Client: My target is the RNA-binding protein KhpA from Bacillota: MKEMIEVIAKALVTNPDAVTVTETVTERETVLTLHVDPADMGKVIGKQGRIAKAIRTVLKAKAIRDDVRVSLDIE

My starting antibody Fv is: VH: QVQLVQSGAEMKKPGASVKVSCKASGYTFTSYNIHWVRQAPGQGLEWMGWIIKGSGYTNYAQKFQDWVTMTRDTSINTAYMELRLRSDDTAVYYCARNGRPITEVRLDDWGQGTLVTVSS VL: DIQMTQSPSFLSASVGDRVTITCRASQGIDDDLAWYQQKPGKAPKLLIYAADELQRGVPSRFGGSGSGTEFTLTISSLQPEDFATYYCQQSDQFPVTFGPGTKVEIK

Modelled complex:
Amino acid sequence: MKEMIEVIAKALVTNPDAVTVTETVTERETVLTLHVDPADMGKVIGKQGRIAKAIRTVLKAKAIRDDVRVSLDIE
Amino acid sequence: QVQLVQSGAEMKKPGASVKVSCKASGYTFTSYNIHWVRQAPGQGLEWMGWIIKGSGYTNYAQKFQDWVTMTRDTSINTAYMELRLRSDDTAVYYCARNGRPITEVRLDDWGQGTLVTVSS
Amino acid sequence: DIQMTQSPSFLSASVGDRVTITCRASQGIDDDLAWYQQKPGKAPKLLIYAADELQRGVPSRFGGSGSGTEFTLTISSLQPEDFATYYCQQSDQFPVTFGPGTKVEIK
């Protein structure tokens, strides 16, 4: 899951070397936190949040197949 | 205990600006996003925009684009919302926190609200 | 923008009643729905998130259900302190949008 998010984010940004994804497991869900260069934040959020929503949709589809609960955070 | 304490009520004319402060305590300020929501008298809730915890990136609802600026000062745990006022901007303005993913908004703690009255 | 509607806009109920409030989204929002309670002169208070998850510290008489476009908030046994206006909120897509509210009054 986190590798998939990394590949997608690196394709969207101008500074792919700053892209990392961290995983935090809580009692309710797994949180995947995407870190990007602040200058690239608009590229991963997108107009009206549409890029961030698309990333989340792909993540949730993978989570269903793997039978886990996940959420996406972006910093 | 989490608290968001907002600045006091303001009385303004159309064309003036207002800057509402929101001072946070009882939690790690930079771990939670801050949203701004307003409520006109007798009306429902209207989301204005937010500022991201890490980067300070802002996103505004389209109708407030070019009218609002959201900022923060992490050295004093304070968020700000500045709005260039029009005659229909009378409302209570709330700050609220959310540290969850940006595509899932759960505003779990709110400031007390700041009444901004715009009169000609 | 995703438009949210609520029904009823107003209801009058007695202490002990089971109350159900519905919320409808103009397009599918998965489970990205929250419910808030607002008493006069106070800030809203989060009750339910992710359509059916009870916020910490909220009484168990509150429950949420639904997915997609149709959602409900249920109060299993109405108490005097539950007299308030209730708002649903979607966050599937920016801008975040709220329903128009449902005012619950004591009969």

Consultant: Every structure and change in binding discussed here is a prediction, not a measurement.

Client: Does H:Y57T+H:R100A raise binding? I number each chain sequentially, with H: for heavy, L: for light and no prefix for the target.

Consultant: It doesn't; it lowers predicted binding sharply. In the starting design, our reference, H:Tyr57 in CDR-H2 lies against Met41, Gly42 and Ile45, while H:Arg100 in CDR-H3 forms a salt bridge with Glu29. The mutant cannot be placed reliably, and either loss could be responsible.

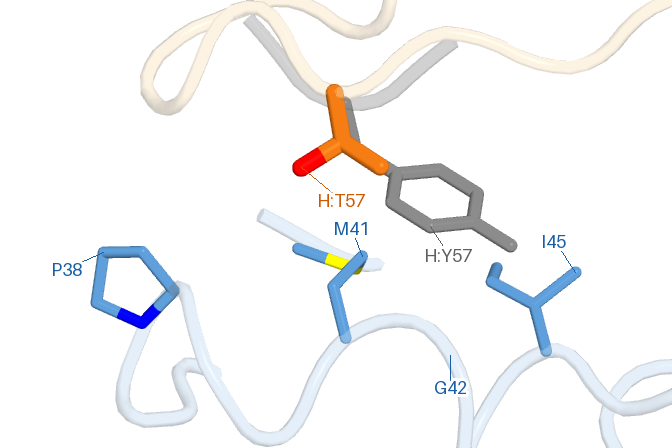
H:Y57T is overlaid on the reference pose near Met41, Gly42 and Ile45, with the old side chain gray, the new orange and target residues blue. Here and below, any dashes link polar atoms that lie close in one sampled model; some don't hold up in repeat predictions, and the text doesn't count them.

Client: Is H:T103K beneficial, detrimental or neutral?

Consultant: Strongly detrimental, by prediction. H:Thr103 in CDR-H3 only grazes Ala52 and Arg56, and the mutant has no dependable pose. A long, positive side chain probably fits poorly so near Arg56.

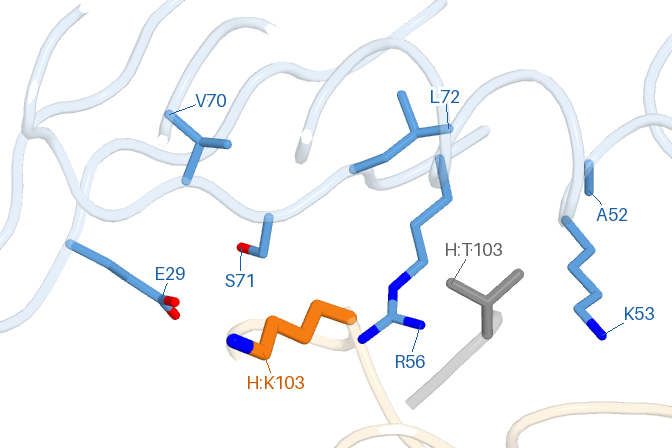
H:T103K is overlaid on the reference pose near Ala52, Lys53 and Arg56.

Client: Does H:I52K improve binding, or is it a liability?

Consultant: It's a predicted liability. H:Ile52 in CDR-H2 rests on Met41, and with lysine the docking becomes uncertain. Burying a charge against that nonpolar patch may be costly.

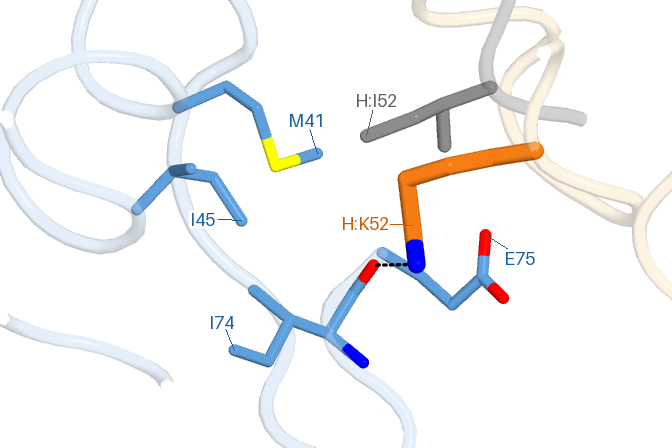
H:I52K is shown with Met41 and Ile45.

Client: Is H:P101L+L:D92E worth synthesizing for tighter binding?

Consultant: No, it is predicted to bind worse. H:Pro101 sits against the strand residues Ser71 and Asp73, and L:Asp92 in CDR-L3 pairs with Lys53. No trustworthy pose emerges. Leucine may loosen the loop, or the longer glutamate may misplace its charge.

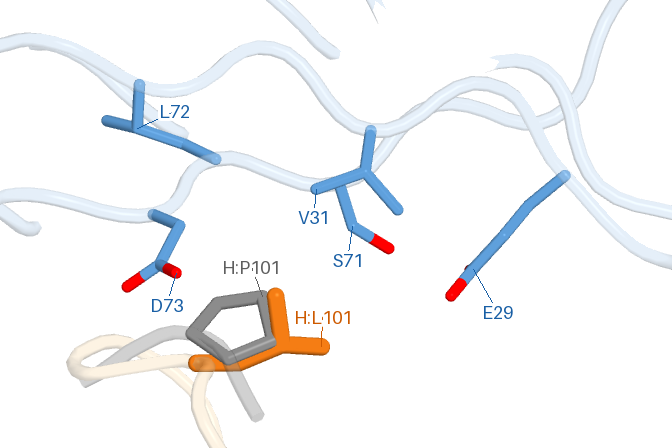
H:P101L is shown with Ser71, Leu72 and Asp73.

Client: What happens to binding with L:Q55N?

Consultant: It is expected to stay put. Neither side chain at this CDR-L2 position keeps in contact with the target. A salt bridge appears between L:Asp32 and Lys53 without evident benefit, so the reference stands.

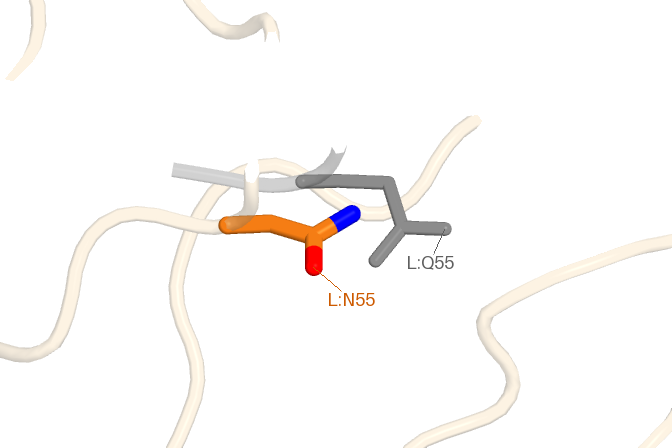
L:Q55N is shown with no target residue close enough to draw.

Client: Say whether H:R100I+H:I102L raises binding.

Consultant: It doesn't; modelled binding falls. H:Arg100 gives up its Glu29 salt bridge for an isoleucine that just brushes Val31. H:Ile102 fits against Ile74, whereas leucine only skims Leu72 and Asp73. Both positions lose contact, so both may contribute.

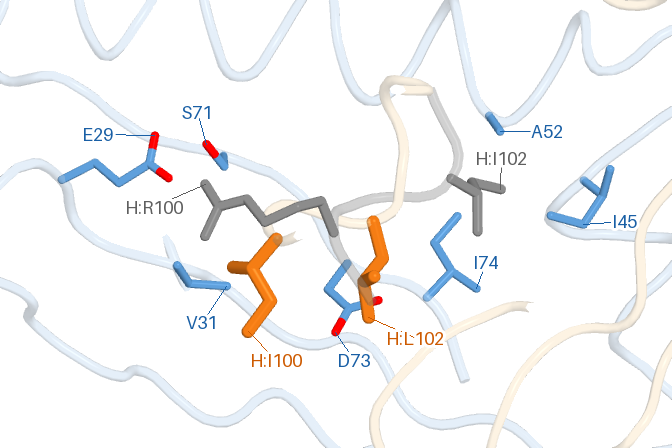
H:R100I+H:I102L is shown with Glu29, Val31, Asp73 and Ile74.

Client: Choose one label for H:K53D+L:Q93D: beneficial, detrimental or neutral.

Consultant: Beneficial in the prediction, and it becomes the reference. H:Lys53 pairs with Asp73 and touches Glu75, while its replacement makes no lasting contact. L:Asp93 settles against the target's Lys53, which the glutamine hardly reaches. H:Tyr57 and H:Arg100 also gain hydrogen bonds to the backbones of Gly46 and Ile74, respectively. An acid plausibly suits Lys53, but the two substitutions' effects can't be separated.

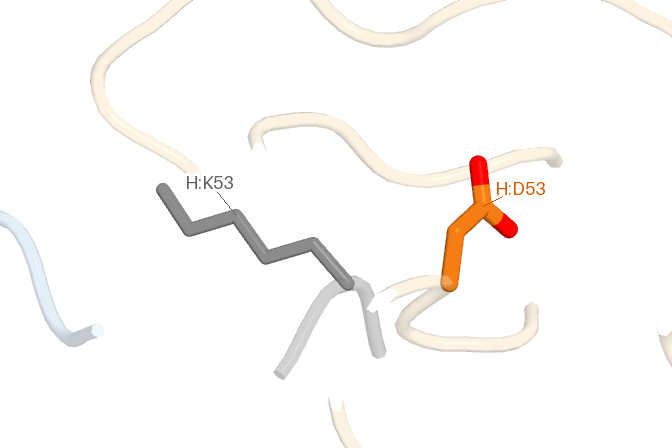
H:K53D is shown with the earlier binder overlaid on the mutant's pose and no target residue close enough to draw.

Client: Is H:E104R an improvement or a liability?

Consultant: Neither; it's predicted to be neutral and isn't kept. H:Glu104 lightly touches Arg56 and Ser71. Arginine pairs with Glu29 and hydrogen-bonds to Ser71, but sits near the like-charged Arg69. Other contacts form elsewhere, while L:Asp31 loses its bridge to Lys60, so gains and costs may cancel.

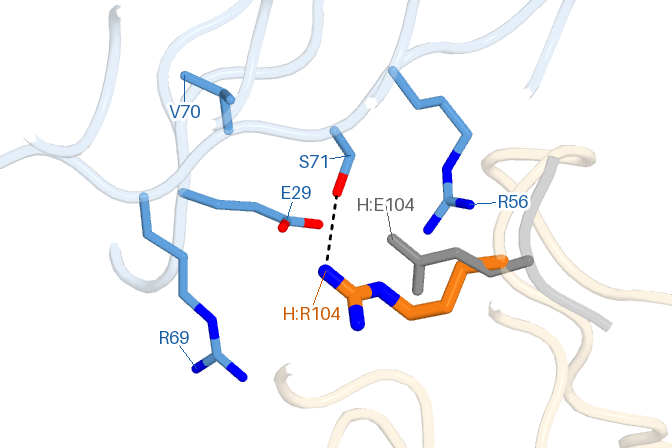
H:E104R is shown with Glu29, Arg56, Arg69 and Ser71.

Client: Is L:D93Q+L:F94T worth making if I want tighter binding?

Consultant: No, expect weaker binding. Restoring glutamine removes the contact with Lys53. L:Phe94 covers the loop residues Gln48 and Gly49; threonine keeps only Gln48, although it hydrogen-bonds to that backbone. The H:Tyr57 bond to Gly46 and the H:Thr103 contact with Arg56 also go. Losing the acid, the ring or both could matter.

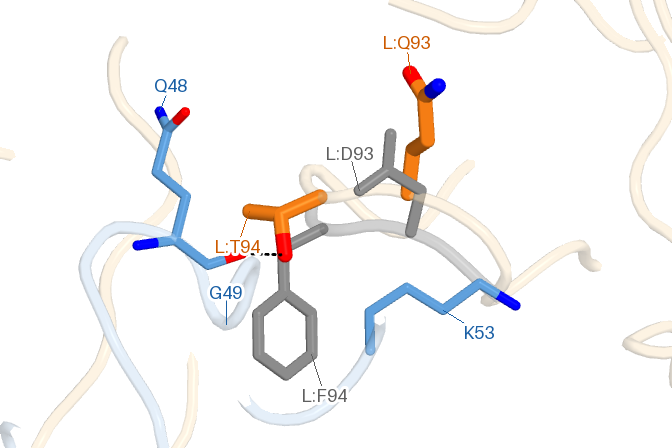
L:D93Q+L:F94T is shown with Gln48, Gly49 and Lys53.

Client: What happens to binding in the H:I52N mutant?

Consultant: Predicted binding goes up, making this the reference. Asparagine touches Met41 more lightly than isoleucine does, but H:Ser55 now meets Met41 and L:Asp93 forms a salt bridge with Lys53. A compact, uncharged residue may let the loop settle without the penalty suggested for lysine.

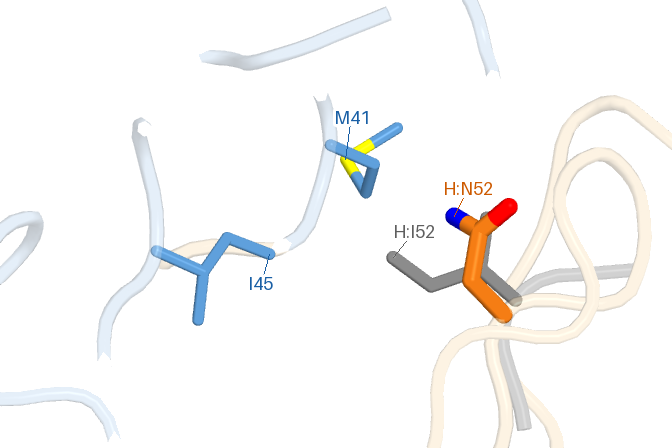
H:I52N is shown with Met41 and Ile45.

Client: Does H:Y57R+L:D92E raise binding?

Consultant: It doesn't; computed binding drops steeply. H:Tyr57 spans Met41, Gly42 and Ile45 and bonds to the Gly46 backbone, while L:Asp92 bridges to Lys53. The mutant's placement is unreliable. Arginine probably replaces the ring poorly on this helix, though L:D92E also appears in an earlier setback.

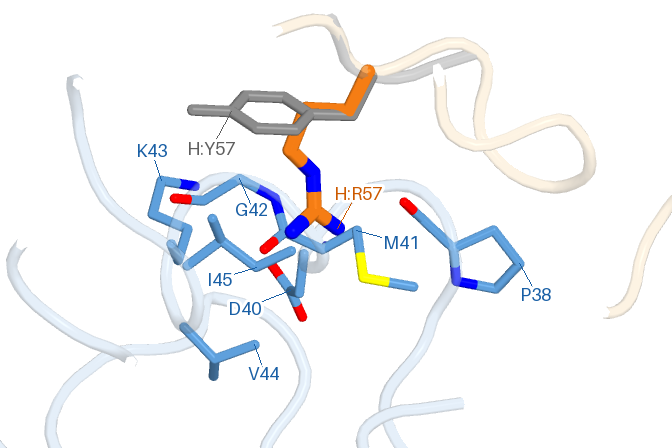
H:Y57R is overlaid on the reference pose near Met41, Gly42, Lys43 and Ile45.

Client: Would you label L:F94Y beneficial, detrimental or neutral?

Consultant: Neutral, as modelled, so the reference stays. Either ring lies over Gln48 and Gly49, and the hydroxyl adds no evident contact. L:Asp93 loses its salt bridge to Lys53 with little apparent effect.

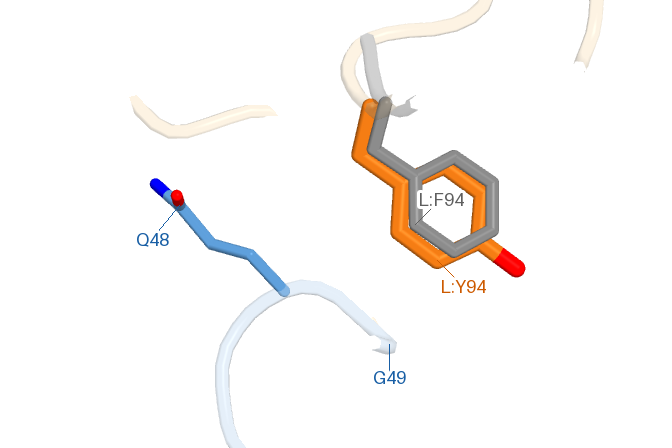
L:F94Y is shown with Gln48 and Gly49.

Client: Does H:R100G+L:D93E improve binding, or is it a liability?

Consultant: It's a large predicted liability. In this reference H:Arg100 bridges to Asp73 and Glu75 and bonds to the Ile74 backbone; glycine does none of that. L:Glu93 preserves the Lys53 bridge. H:Ile102 and L:Asp92 gain contacts, while H:Ser55 and H:Thr103 lose some. The missing arginine is the likelier cause, though it isn't isolated.

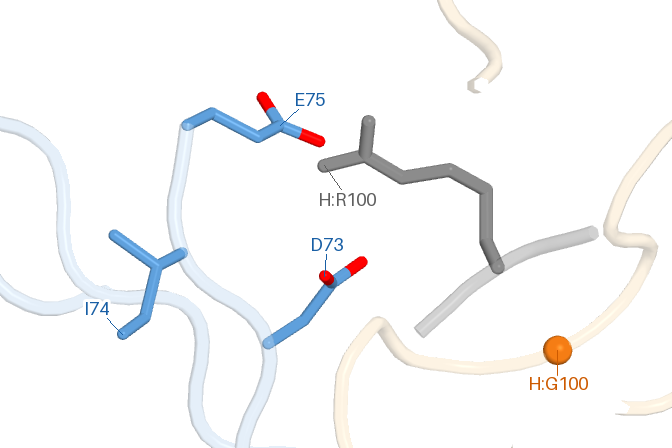
H:R100G is shown with Asp73, Ile74 and Glu75.

Client: Is H:R100F+H:P101Y worth synthesizing for affinity?

Consultant: No, it is predicted to bind far worse. Phenylalanine cannot reproduce arginine's salt bridges to Asp73 and Glu75, and tyrosine adds bulk where proline rests on Asp73. Without a credible mutant pose, that explanation remains an inference.

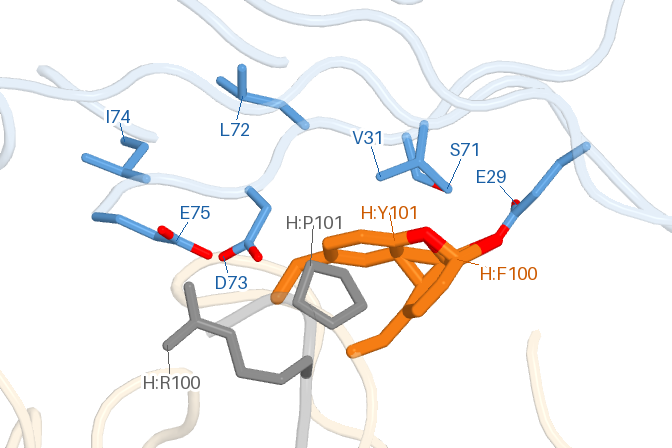
H:R100F+H:P101Y is shown with Ser71, Asp73, Ile74 and Glu75.

Client: What happens to binding with H:N59T+L:F94Y?

Consultant: It is predicted to rise, and this becomes the reference. H:Asn59 in CDR-H2 leans on Gln48, whereas threonine only grazes Ile45 and Gln48. L:Tyr94 keeps the ring contacts with Gln48 and Gly49. Since L:F94Y alone looks neutral, H:N59T probably supplies the gain, by itself or with the tyrosine. The contacts don't explain why.

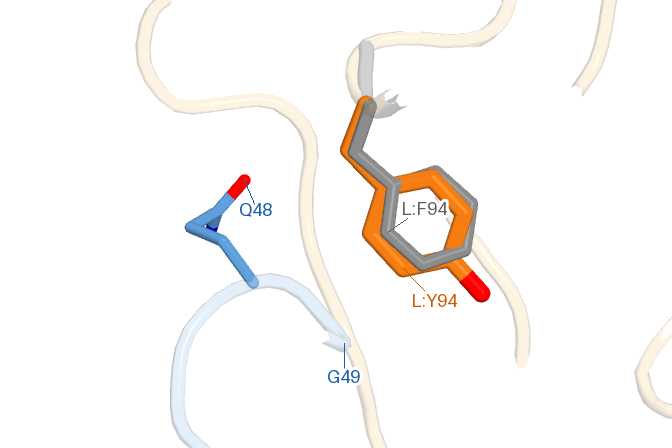
L:F94Y is shown in this mutant beside Gln48 and Gly49.

Client: Say whether H:N52M+H:I102Y raises binding.

Consultant: It doesn't; it greatly lowers predicted binding. Methionine keeps the Met41 contact and adds Ile45. H:Tyr102 retains the backbone hydrogen bond to Asp73 but lies against that residue instead of Ile74. H:Ser55 leaves Pro38 and Met41, and H:Arg100 loses its Ile74 bond. Either larger side chain may displace its neighbours.

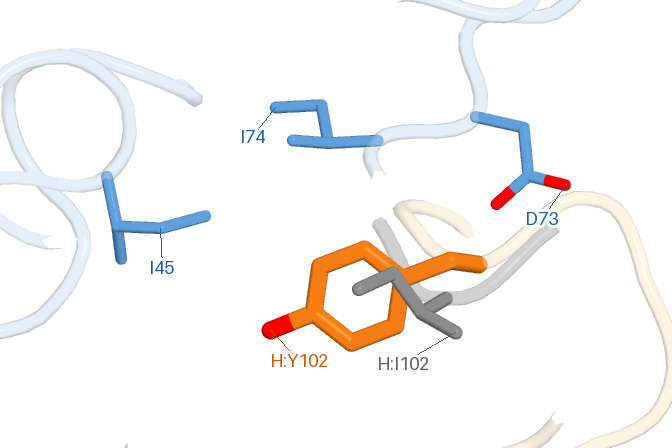
H:I102Y is shown with Ile45, Asp73 and Ile74.

Client: Which design is best overall?

Consultant: The one carrying H:I52N+H:K53D+H:N59T+L:Q93D+L:F94Y. It is predicted to bind far better than the start, with a confidently modelled interface. Its sequence is: VH: QVQLVQSGAEMKKPGASVKVSCKASGYTFTSYNIHWVRQAPGQGLEWMGWINDGSGYTTYAQKFQDWVTMTRDTSINTAYMELRLRSDDTAVYYCARNGRPITEVRLDDWGQGTLVTVSS VL: DIQMTQSPSFLSASVGDRVTITCRASQGIDDDLAWYQQKPGKAPKLLIYAADELQRGVPSRFGGSGSGTEFTLTISSLQPEDFATYYCQQSDDYPVTFGPGTKVEIK

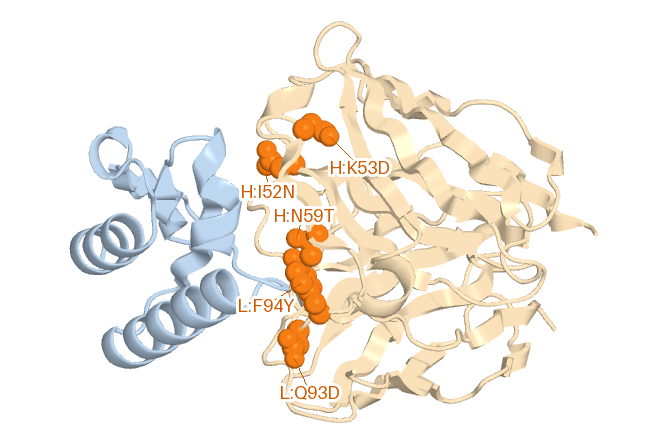
The whole final complex shows the target in pale blue, the binder in pale orange and the side chains that differ from the start as orange spheres.

Client: What does this target want from a binder?

Consultant: Along the strand from Leu72 to Glu75, the predictions favor a positive H:Arg100 facing Asp73 and Glu75, followed by H:Pro101, H:Ile102 and H:Thr103 for close packing and backbone hydrogen bonds. On the Met41 helix, they favor aromatic H:Trp50 and H:Tyr57 beside small, uncharged H:Asn52 and H:Ser55, with threonine at H:59.

For the basic surface, they favor light-chain acids: L:Asp31 and L:Asp32 at Lys60, the latter also at Arg56, L:Asp92 and L:Asp93 at Lys53, and L:Glu53 at Arg28 and Arg69. An aromatic ring at L:94 suits Gln48 and Gly49.

They argue against lysine at H:52 or H:103. On evidence from paired substitutions only, they also disfavor replacing H:Tyr57, H:Arg100 or H:Ile102, enlarging H:Pro101 and lengthening L:Asp92.